Interviewer: How does a binder grip a surface where charged and polar side chains, which favor water, lie beside oily ones that favor burial? Our target is bacterial Immunity protein 53, and our binder is a nanobody, numbered sequentially rather than by an antibody scheme.

Target: MSLIKKIQNWYVNQCDGGWEHEFGITIESLDNPGWKVVIPLERTSCEKKEFNIVDIERSENDWIRCEVRDLKFYGYGGSENLEEIMSIFINYAYIE

Starting nanobody: QVQLVESGGGLVQAGGSLRLSCAASGSSFVFLAMGWYRQAPGKQRELVAAITVQGVTHYADSVKGRFTISRGNAKNTVYLQMNSLSVEDTAVYYCAAAGLSGVVDLSDESSYDYWGQGTQVTVSS

Folding the sequences together gives this model.
């Protein structure tokens, strides 16, 4: 199963007629350049899951910062790091 | 060109201990999971232990309480501390690592994209 299908499957599993109308997943490009990913965790399978901050810097344009705060997953990275951010989320979301 | 290199294998007496190490090179990303598989003569390769970038672990039932997996500070190094070894632990031990496909099950062998050459562990009675 591809990463995109795993992300889609997680999203579908959170949809209950209310959650998807109240909350939204955002993926934005940044002008530095880079990516910002925000995934709401409130009333999801991840609401009470711990997350250890991921902070990896390889170069000016190749870096990742991921954290959970205020019931949201925040993923930031350089221009080539979107797939890595989403993979970190999926690993976090599915592995118990 | 990712390479995984195991070390620490060898001959040990039953009841003894060994520590395996695996270092990855050539990766431009963090491995989401790393682990150890083993294959004894005439048997299929089986999961021994795995660990995620978040530190979540999974162990085969046959090694629980005796083996401990951990990741190094750089996160692309993994260790297996093996205590209370018995002859049934004799096998070739392989390091494995998952790429960016998104790991959902640590025991699913298809999640691991990169494999080492293996290191022999032999437990004498």
């Amino acid at each position: 199963m591809s990463l995109i299908k795993k992300i889609q499957n997680w999203y579908v599993n959170q949809c209950d007629g209310g959650w998807e109308h109240e909350f939204g997943i955002t993926i934005e490009s940044l002008d530095n350049p880079g990516w910002k990913v925000v995934i709401p965790l409130e009333r999801t399978s991840c609401e009470k899951k711990e997350f250890n901050i991921v902070d990896i810097e390889r170069s000016e344009n190749d870096w990742i910062r991921c954290e959970v705060r205020d019931l949201k997953f925040y993923g930031y990275g350089g221009s080539e790091n979107l797939e890595e951010i989403m993979s970190i989320f999926i690993n976090y979301a599915y592995i118990e | 060109q990712v390479q995984l290199v195991e070390s620490g294998g060898g001959l040990v007496q039953a009841g003894g201990s060994l520590r395996l190490s695996c270092a990855a090179s050539g990766s431009s990303f963090v491995f989401l999971a790393m682990g150890w598989y083993r294959q004894a003569p005439g048997k299929q390769r089986e999961l021994v232990a795995a660990i995620t970038v978040q530190g979540v672990t999974h162990y085969a039932d046959s090694v629980k309480g005796r083996f401990t997996i951990s990741r190094g500070n750089a996160k692309n190094t993994v260790y297996l501390q093996m205590n209370s070894l018995s002859v049934e632990d004799t096998a070739v031990y392989y390091c494995a690592a998952a790429g960016l496909s998104g790991v959902v099950d640590l025991s699913d062998e298809s999640s691991y994209d990169y494999w080492g050459q293996g290191t022999q562990v032999t437990v004498s009675s």

Designer: Its binding loops, CDR1 to CDR3, have to cover the oily groups without stranding the polar ones. Every structure and outcome here is a computed prediction, presumably a sensible guess, but never a measurement.

Interviewer: What does Ser101Gly do in CDR3?

Designer: Ser101 hydrogen-bonds through its backbone to the target's Lys6. The candidate scores above the start and becomes the incumbent. Gly101 keeps that bond and takes over from binder Leu100 in bonding to target Ser87, perhaps because glycine lets the loop bend more freely.

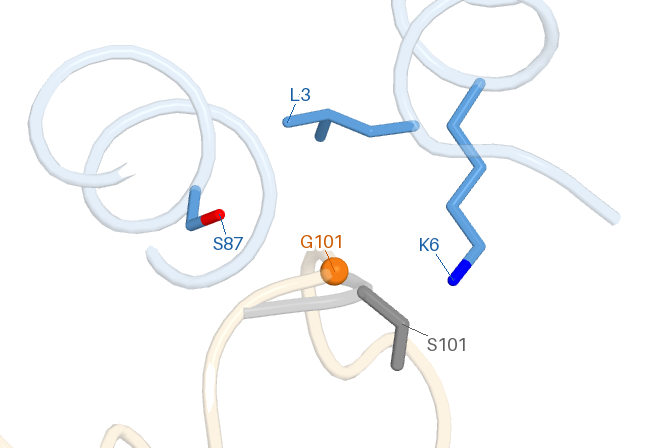
Ser101Gly, with the old side chain gray, the new residue orange, and target Leu3, Lys6 and Ser87 blue. These views use one predicted model apiece and draw its polar contacts as dashes; only those that persist from model to model count as bonds in the text.

Interviewer: And Phe29Val, in CDR1?

Designer: Phe29 only grazes target Arg58 and Glu84. The score is about level, so phenylalanine stays. Valine rests against Glu84, apparently an even trade for the ring.

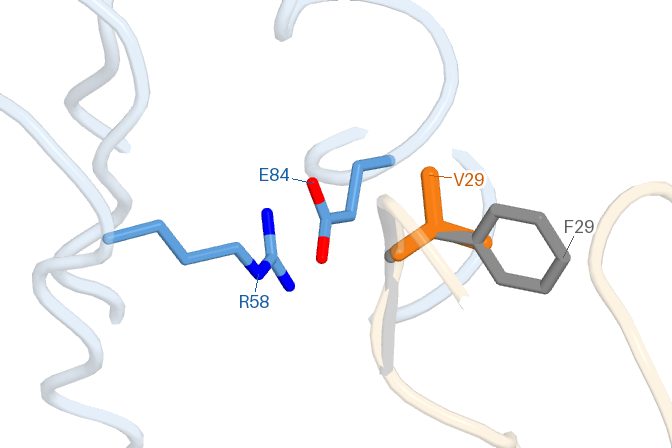
Phe29Val beside target Arg58 and Glu84.

Interviewer: What about Leu32His in the same loop?

Designer: Leu32 lies against Ser87, Ile88 and Asn91 on a target helix. The modelled interface deteriorates sharply. No reliable binding arrangement emerges; a rigid, polar ring may fit this spot poorly.

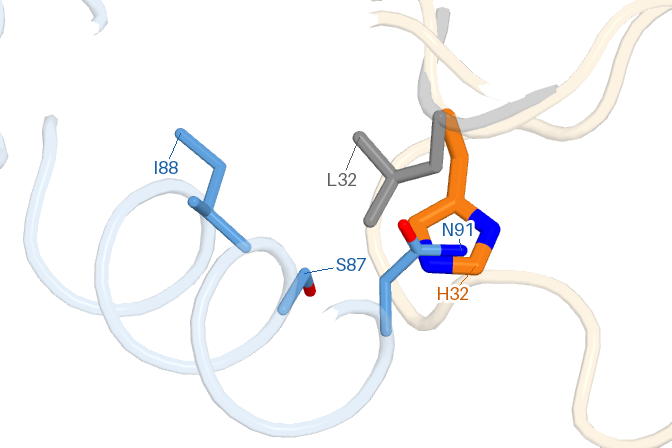
Leu32His laid onto the earlier design's pose, with target Ser87, Ile88 and Asn91.

Interviewer: How does Val30Ala fare?

Designer: Val30, in CDR1, contacts target Ile56, Glu84 and Ile88, and its backbone bonds to Glu84. This candidate is inferior by the score. Alanine keeps the bond but loses the packing, suggesting that a methyl group cannot reach the oily isoleucines.

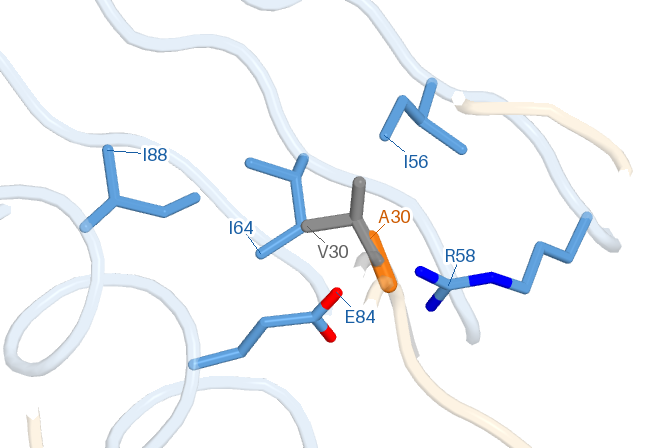
Val30Ala among target Ile56, Arg58, Ile64, Glu84 and Ile88.

Interviewer: What happens with Gln54Val in CDR2?

Designer: Gln54 sits against target Phe51 and Asn52, hydrogen-bonding to Asn52 through both backbone and side chain. The candidate scores far below the incumbent, and its placement is uncertain. Valine has no amide to bond with that target loop, which may be the cause.

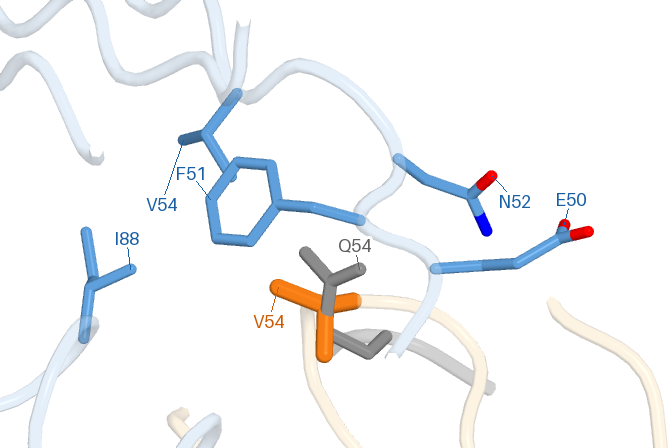
Gln54Val with target Glu50, Phe51, Asn52, Val54 and Ile88.

Interviewer: And Gln54Trp together with Leu100Asn?

Designer: Gln54 holds that same loop, while Leu100 in CDR3 leans on target Glu83 and Glu84. The pair is greatly inferior by the score, with no dependable pose. Losing glutamine's bonding could matter again, but the two mutations cannot be separated.

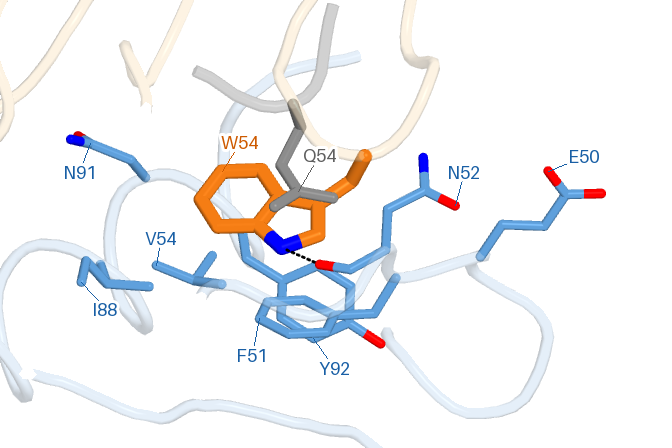
Gln54Trp with target Glu50, Phe51, Asn52, Val54, Ile88, Asn91 and Tyr92.

Interviewer: What does Phe29Tyr give?

Designer: It adds a hydroxyl to the ring that skims target Arg58 and Glu84. The modelled interface improves, making this the incumbent. Tyr29 settles against Glu84, and binder Gln54, Asn73 and Leu100 gain contacts, though others go, including binder Ser28's bond to Arg58. The hydroxyl shows no bond to the target, so the benefit may come from a shift in seating.

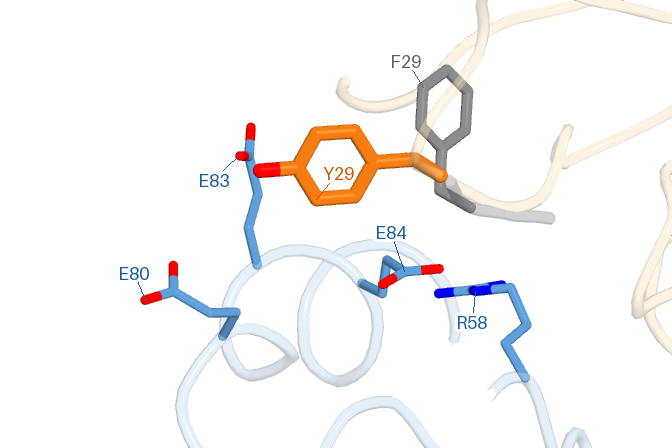
Phe29Tyr near target Arg58, Glu80, Glu83 and Glu84.

Interviewer: And its neighbor, with Ser28Glu?

Designer: Ser28 now only brushes target Arg58 and Glu84. The score is essentially unchanged, and the incumbent stands. Glutamate hardly meets Arg58 despite their opposite charges, and presumably stays in water.

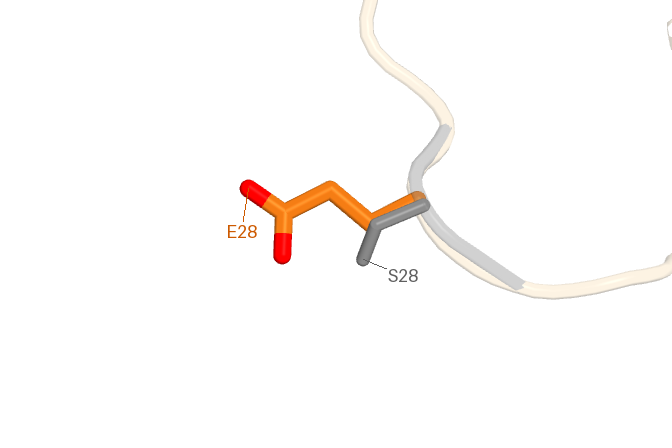
Ser28Glu, with no target residue close enough to draw.

Interviewer: How about Tyr29Ile?

Designer: Tyr29 rests on target Glu84. With isoleucine, the candidate scores far below the incumbent and cannot be placed reliably. Losing the ring is an incomplete explanation, since valine is tolerated in the earlier design; the contacts leave this unresolved.

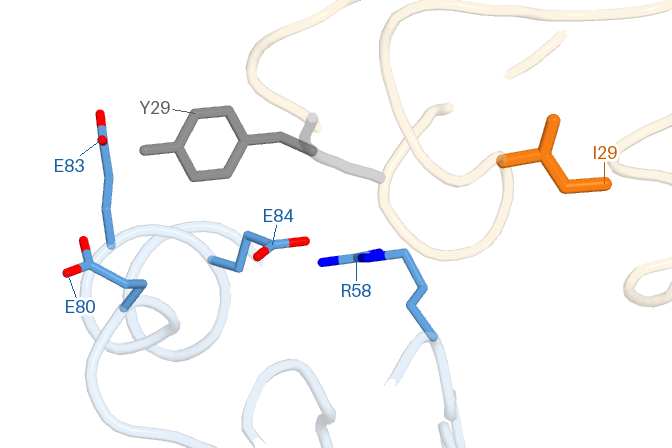
Tyr29Ile laid onto the earlier design's pose, with target Arg58, Glu80, Glu83 and Glu84.

Interviewer: What comes of Val30Trp?

Designer: Val30 now touches target Ile56 and Glu84, still bonding to the latter. The modelled interface deteriorates severely, leaving no trustworthy contacts. Tryptophan's double ring is probably too bulky for the space between the target's strand and helix.

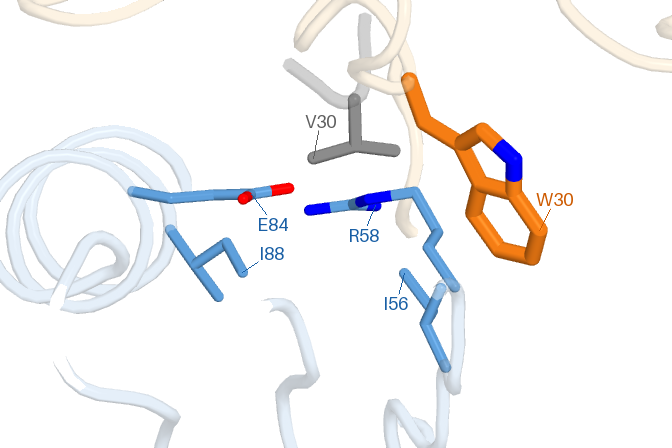
Val30Trp with target Ile56, Arg58, Glu84 and Ile88.

Interviewer: And Leu100Tyr?

Designer: Leu100 spans target Glu83, Glu84 and Ser87. The candidate scores below the incumbent. Tyrosine touches and hydrogen-bonds to Glu83 but gives up the other two, so an exposed bond seems a poor exchange for leucine's broader fit.

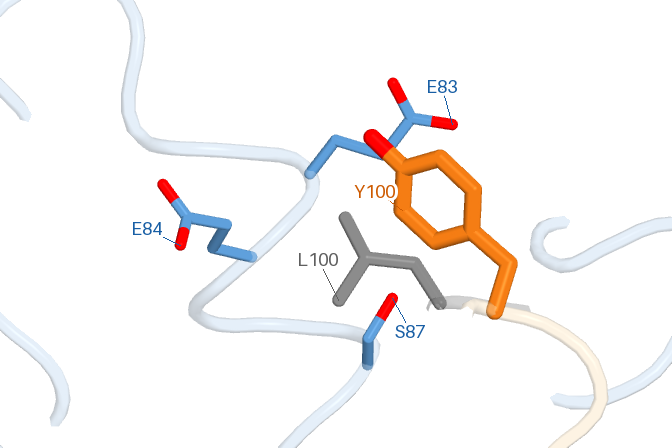
Leu100Tyr beside target Glu83, Glu84 and Ser87.

Interviewer: What about Val30Tyr?

Designer: This again replaces the valine lying on target Ile56 and Glu84. The result is far inferior by the score, with no settled arrangement. As with tryptophan, crowding is the likely reason.

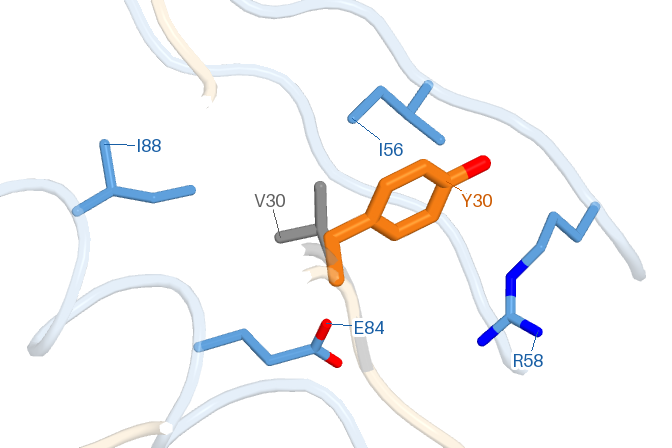
Val30Tyr with target Ile56, Arg58, Glu84 and Ile88.

Interviewer: How do Val53Phe and Val103Tyr fare together?

Designer: Val53 in CDR2 lightly meets target Val54, Ile56 and Ile88; Val103 in CDR3 sits on target Lys6 and Tyr94. The modelled interface deteriorates. Phe53 presses on Val54, Tyr103 moves to target Asn91 and Ile95, and binder Val30 loses Ile56. Either ring might be displacing the loops.

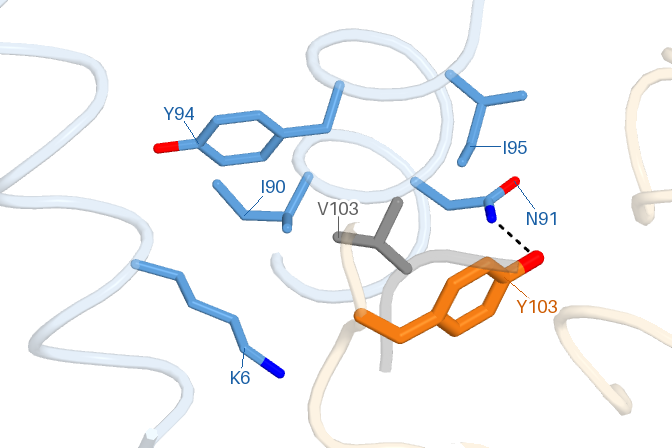
Val103Tyr with target Lys6, Ile90, Asn91, Tyr94 and Ile95.

Interviewer: And Val30Ile with Phe31Leu?

Designer: Val30 contacts target Ile56 and Glu84, while its neighbor Phe31 has no stable target partner. This candidate is superior by the score, and both mutations carry forward. Ile30 keeps valine's contacts and adds target Ile88; Leu31 remains unengaged. Binder Ser28 and Gln54 regain bonds to target Arg58 and Asn52, respectively. Isoleucine's extra carbon plausibly fills an oily gap, though Leu31 could contribute by shaping the loop.

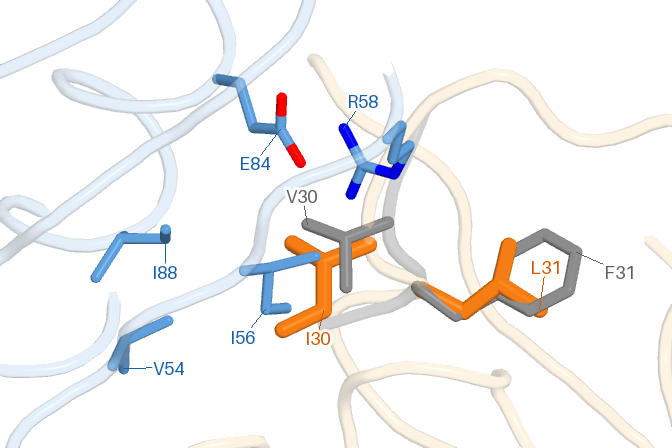
Val30Ile and Phe31Leu with target Val54, Ile56, Arg58, Glu84 and Ile88.

Interviewer: What follows from Tyr29His plus Gly101Gln?

Designer: Tyr29 lies on target Glu84, and Gly101 now just skirts target Met1, Leu3, Glu83 and Ser87. The pair scores below the incumbent. His29 keeps Glu84 and Gln101 bonds to target Lys6, but binder Gln54 loses packing and a bond at target Asn52. That distant loss may outweigh the local gain.

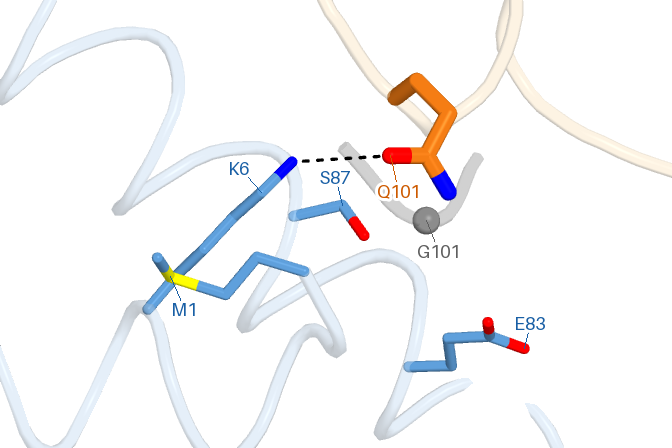
Gly101Gln near target Met1, Lys6, Glu83 and Ser87.

Interviewer: And Ile30Leu with Leu100Gly?

Designer: Ile30 covers target Ile56, Glu84 and Ile88, while Leu100 covers Glu83 and Glu84. The modelled interface deteriorates greatly. Leu30 retains only Ile88 and the backbone bond to Glu84, Gly100 has no lasting contact, and CDR3 loses its backbone bonds to target Asn91. Lost packing at either position could be responsible.

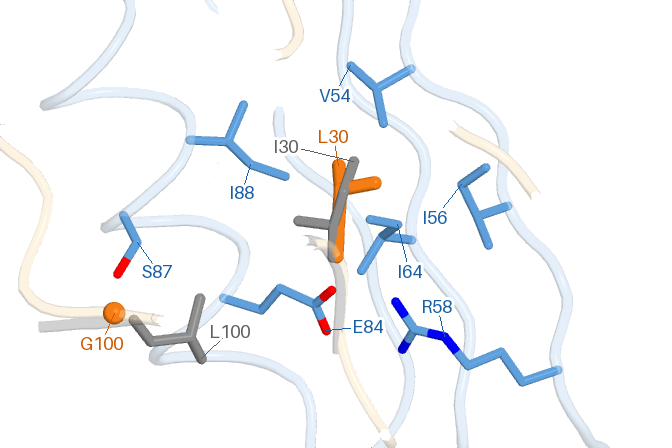
Ile30Leu and Leu100Gly with target Val54, Ile56, Arg58, Ile64, Glu84, Ser87 and Ile88.

Interviewer: What about Leu32Gln with Leu100His?

Designer: Leu32 now rests on target Ser87, and Leu100 on Glu83 and Glu84. The candidate is inferior by the score. Gln32 touches and bonds to target Asn91, while His100 contacts Glu83 and bonds through its backbone to Ser87. These bonds may not repay the cost of stripping water from polar side chains.

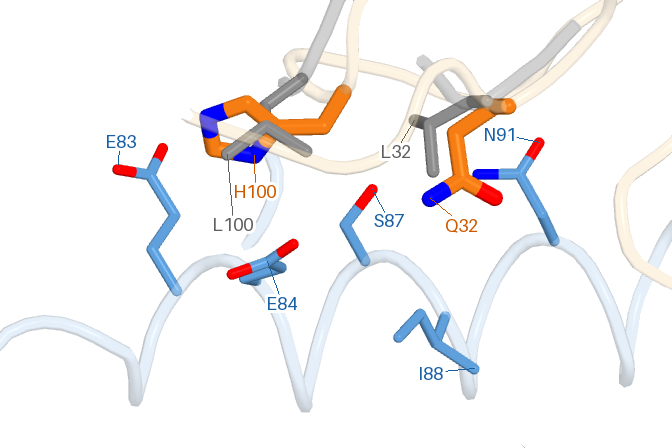
Leu100His and Leu32Gln with target Glu83, Glu84, Ser87, Ile88 and Asn91.

Interviewer: And Leu32Gly?

Designer: It removes the side chain lying on target Ser87. The candidate scores far below the incumbent. Gly32 makes no persistent contact, and CDR3 loses a bond to target Asn91 and packing on Lys6 and Tyr94. Leucine may therefore also brace the neighboring loop.

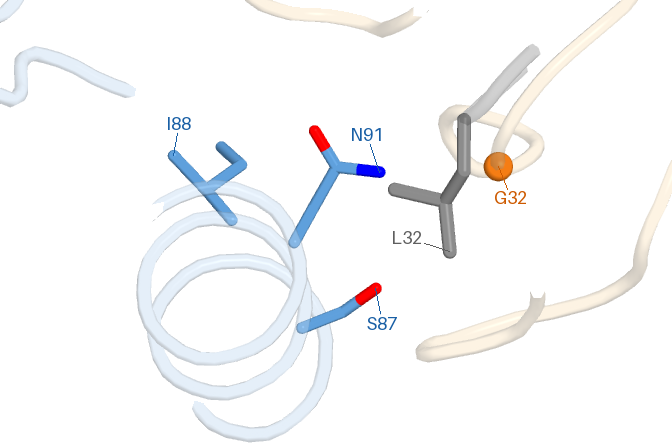
Leu32Gly beside target Ser87, Ile88 and Asn91.

Interviewer: Which design comes out best overall?

Designer: The one carrying Phe29Tyr, Val30Ile, Phe31Leu and Ser101Gly. It scores far above the start, and its interface is predicted with confidence.

Final nanobody: QVQLVESGGGLVQAGGSLRLSCAASGSSYILLAMGWYRQAPGKQRELVAAITVQGVTHYADSVKGRFTISRGNAKNTVYLQMNSLSVEDTAVYYCAAAGLGGVVDLSDESSYDYWGQGTQVTVSS

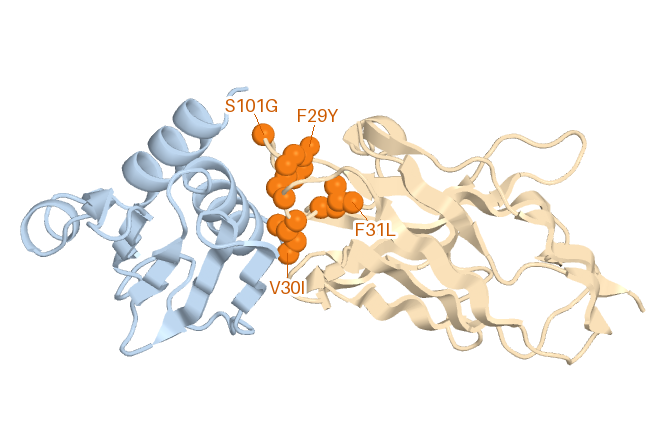
The final complex, with the target pale blue, the binder pale orange and side chains that differ from the start as orange spheres.

Interviewer: So what does this target want from a binder?

Designer: The predictions favor medium-sized oily side chains along its helix: isoleucine at binder position 30, bridging target Ile56 and Ile88, and leucines at 32 and 100. Even the target's glutamates offer carbon stems to rest on. Tyrosine is preferred at binder position 29, glycine at 101, and glutamine at 54, where its amide meets the backbone of target Asn52. Binder Val103 covers target Lys6, Ile90 and Tyr94, flanked by backbone bonds to Asn91.

They disfavor aromatic rings or alanine at binder position 30, replacing Gln54 with a hydrophobic residue, and trading the leucines at 32 and 100 for glycine or polar groups. In these models, a new hydrogen bond tends not to pay when existing packing is lost.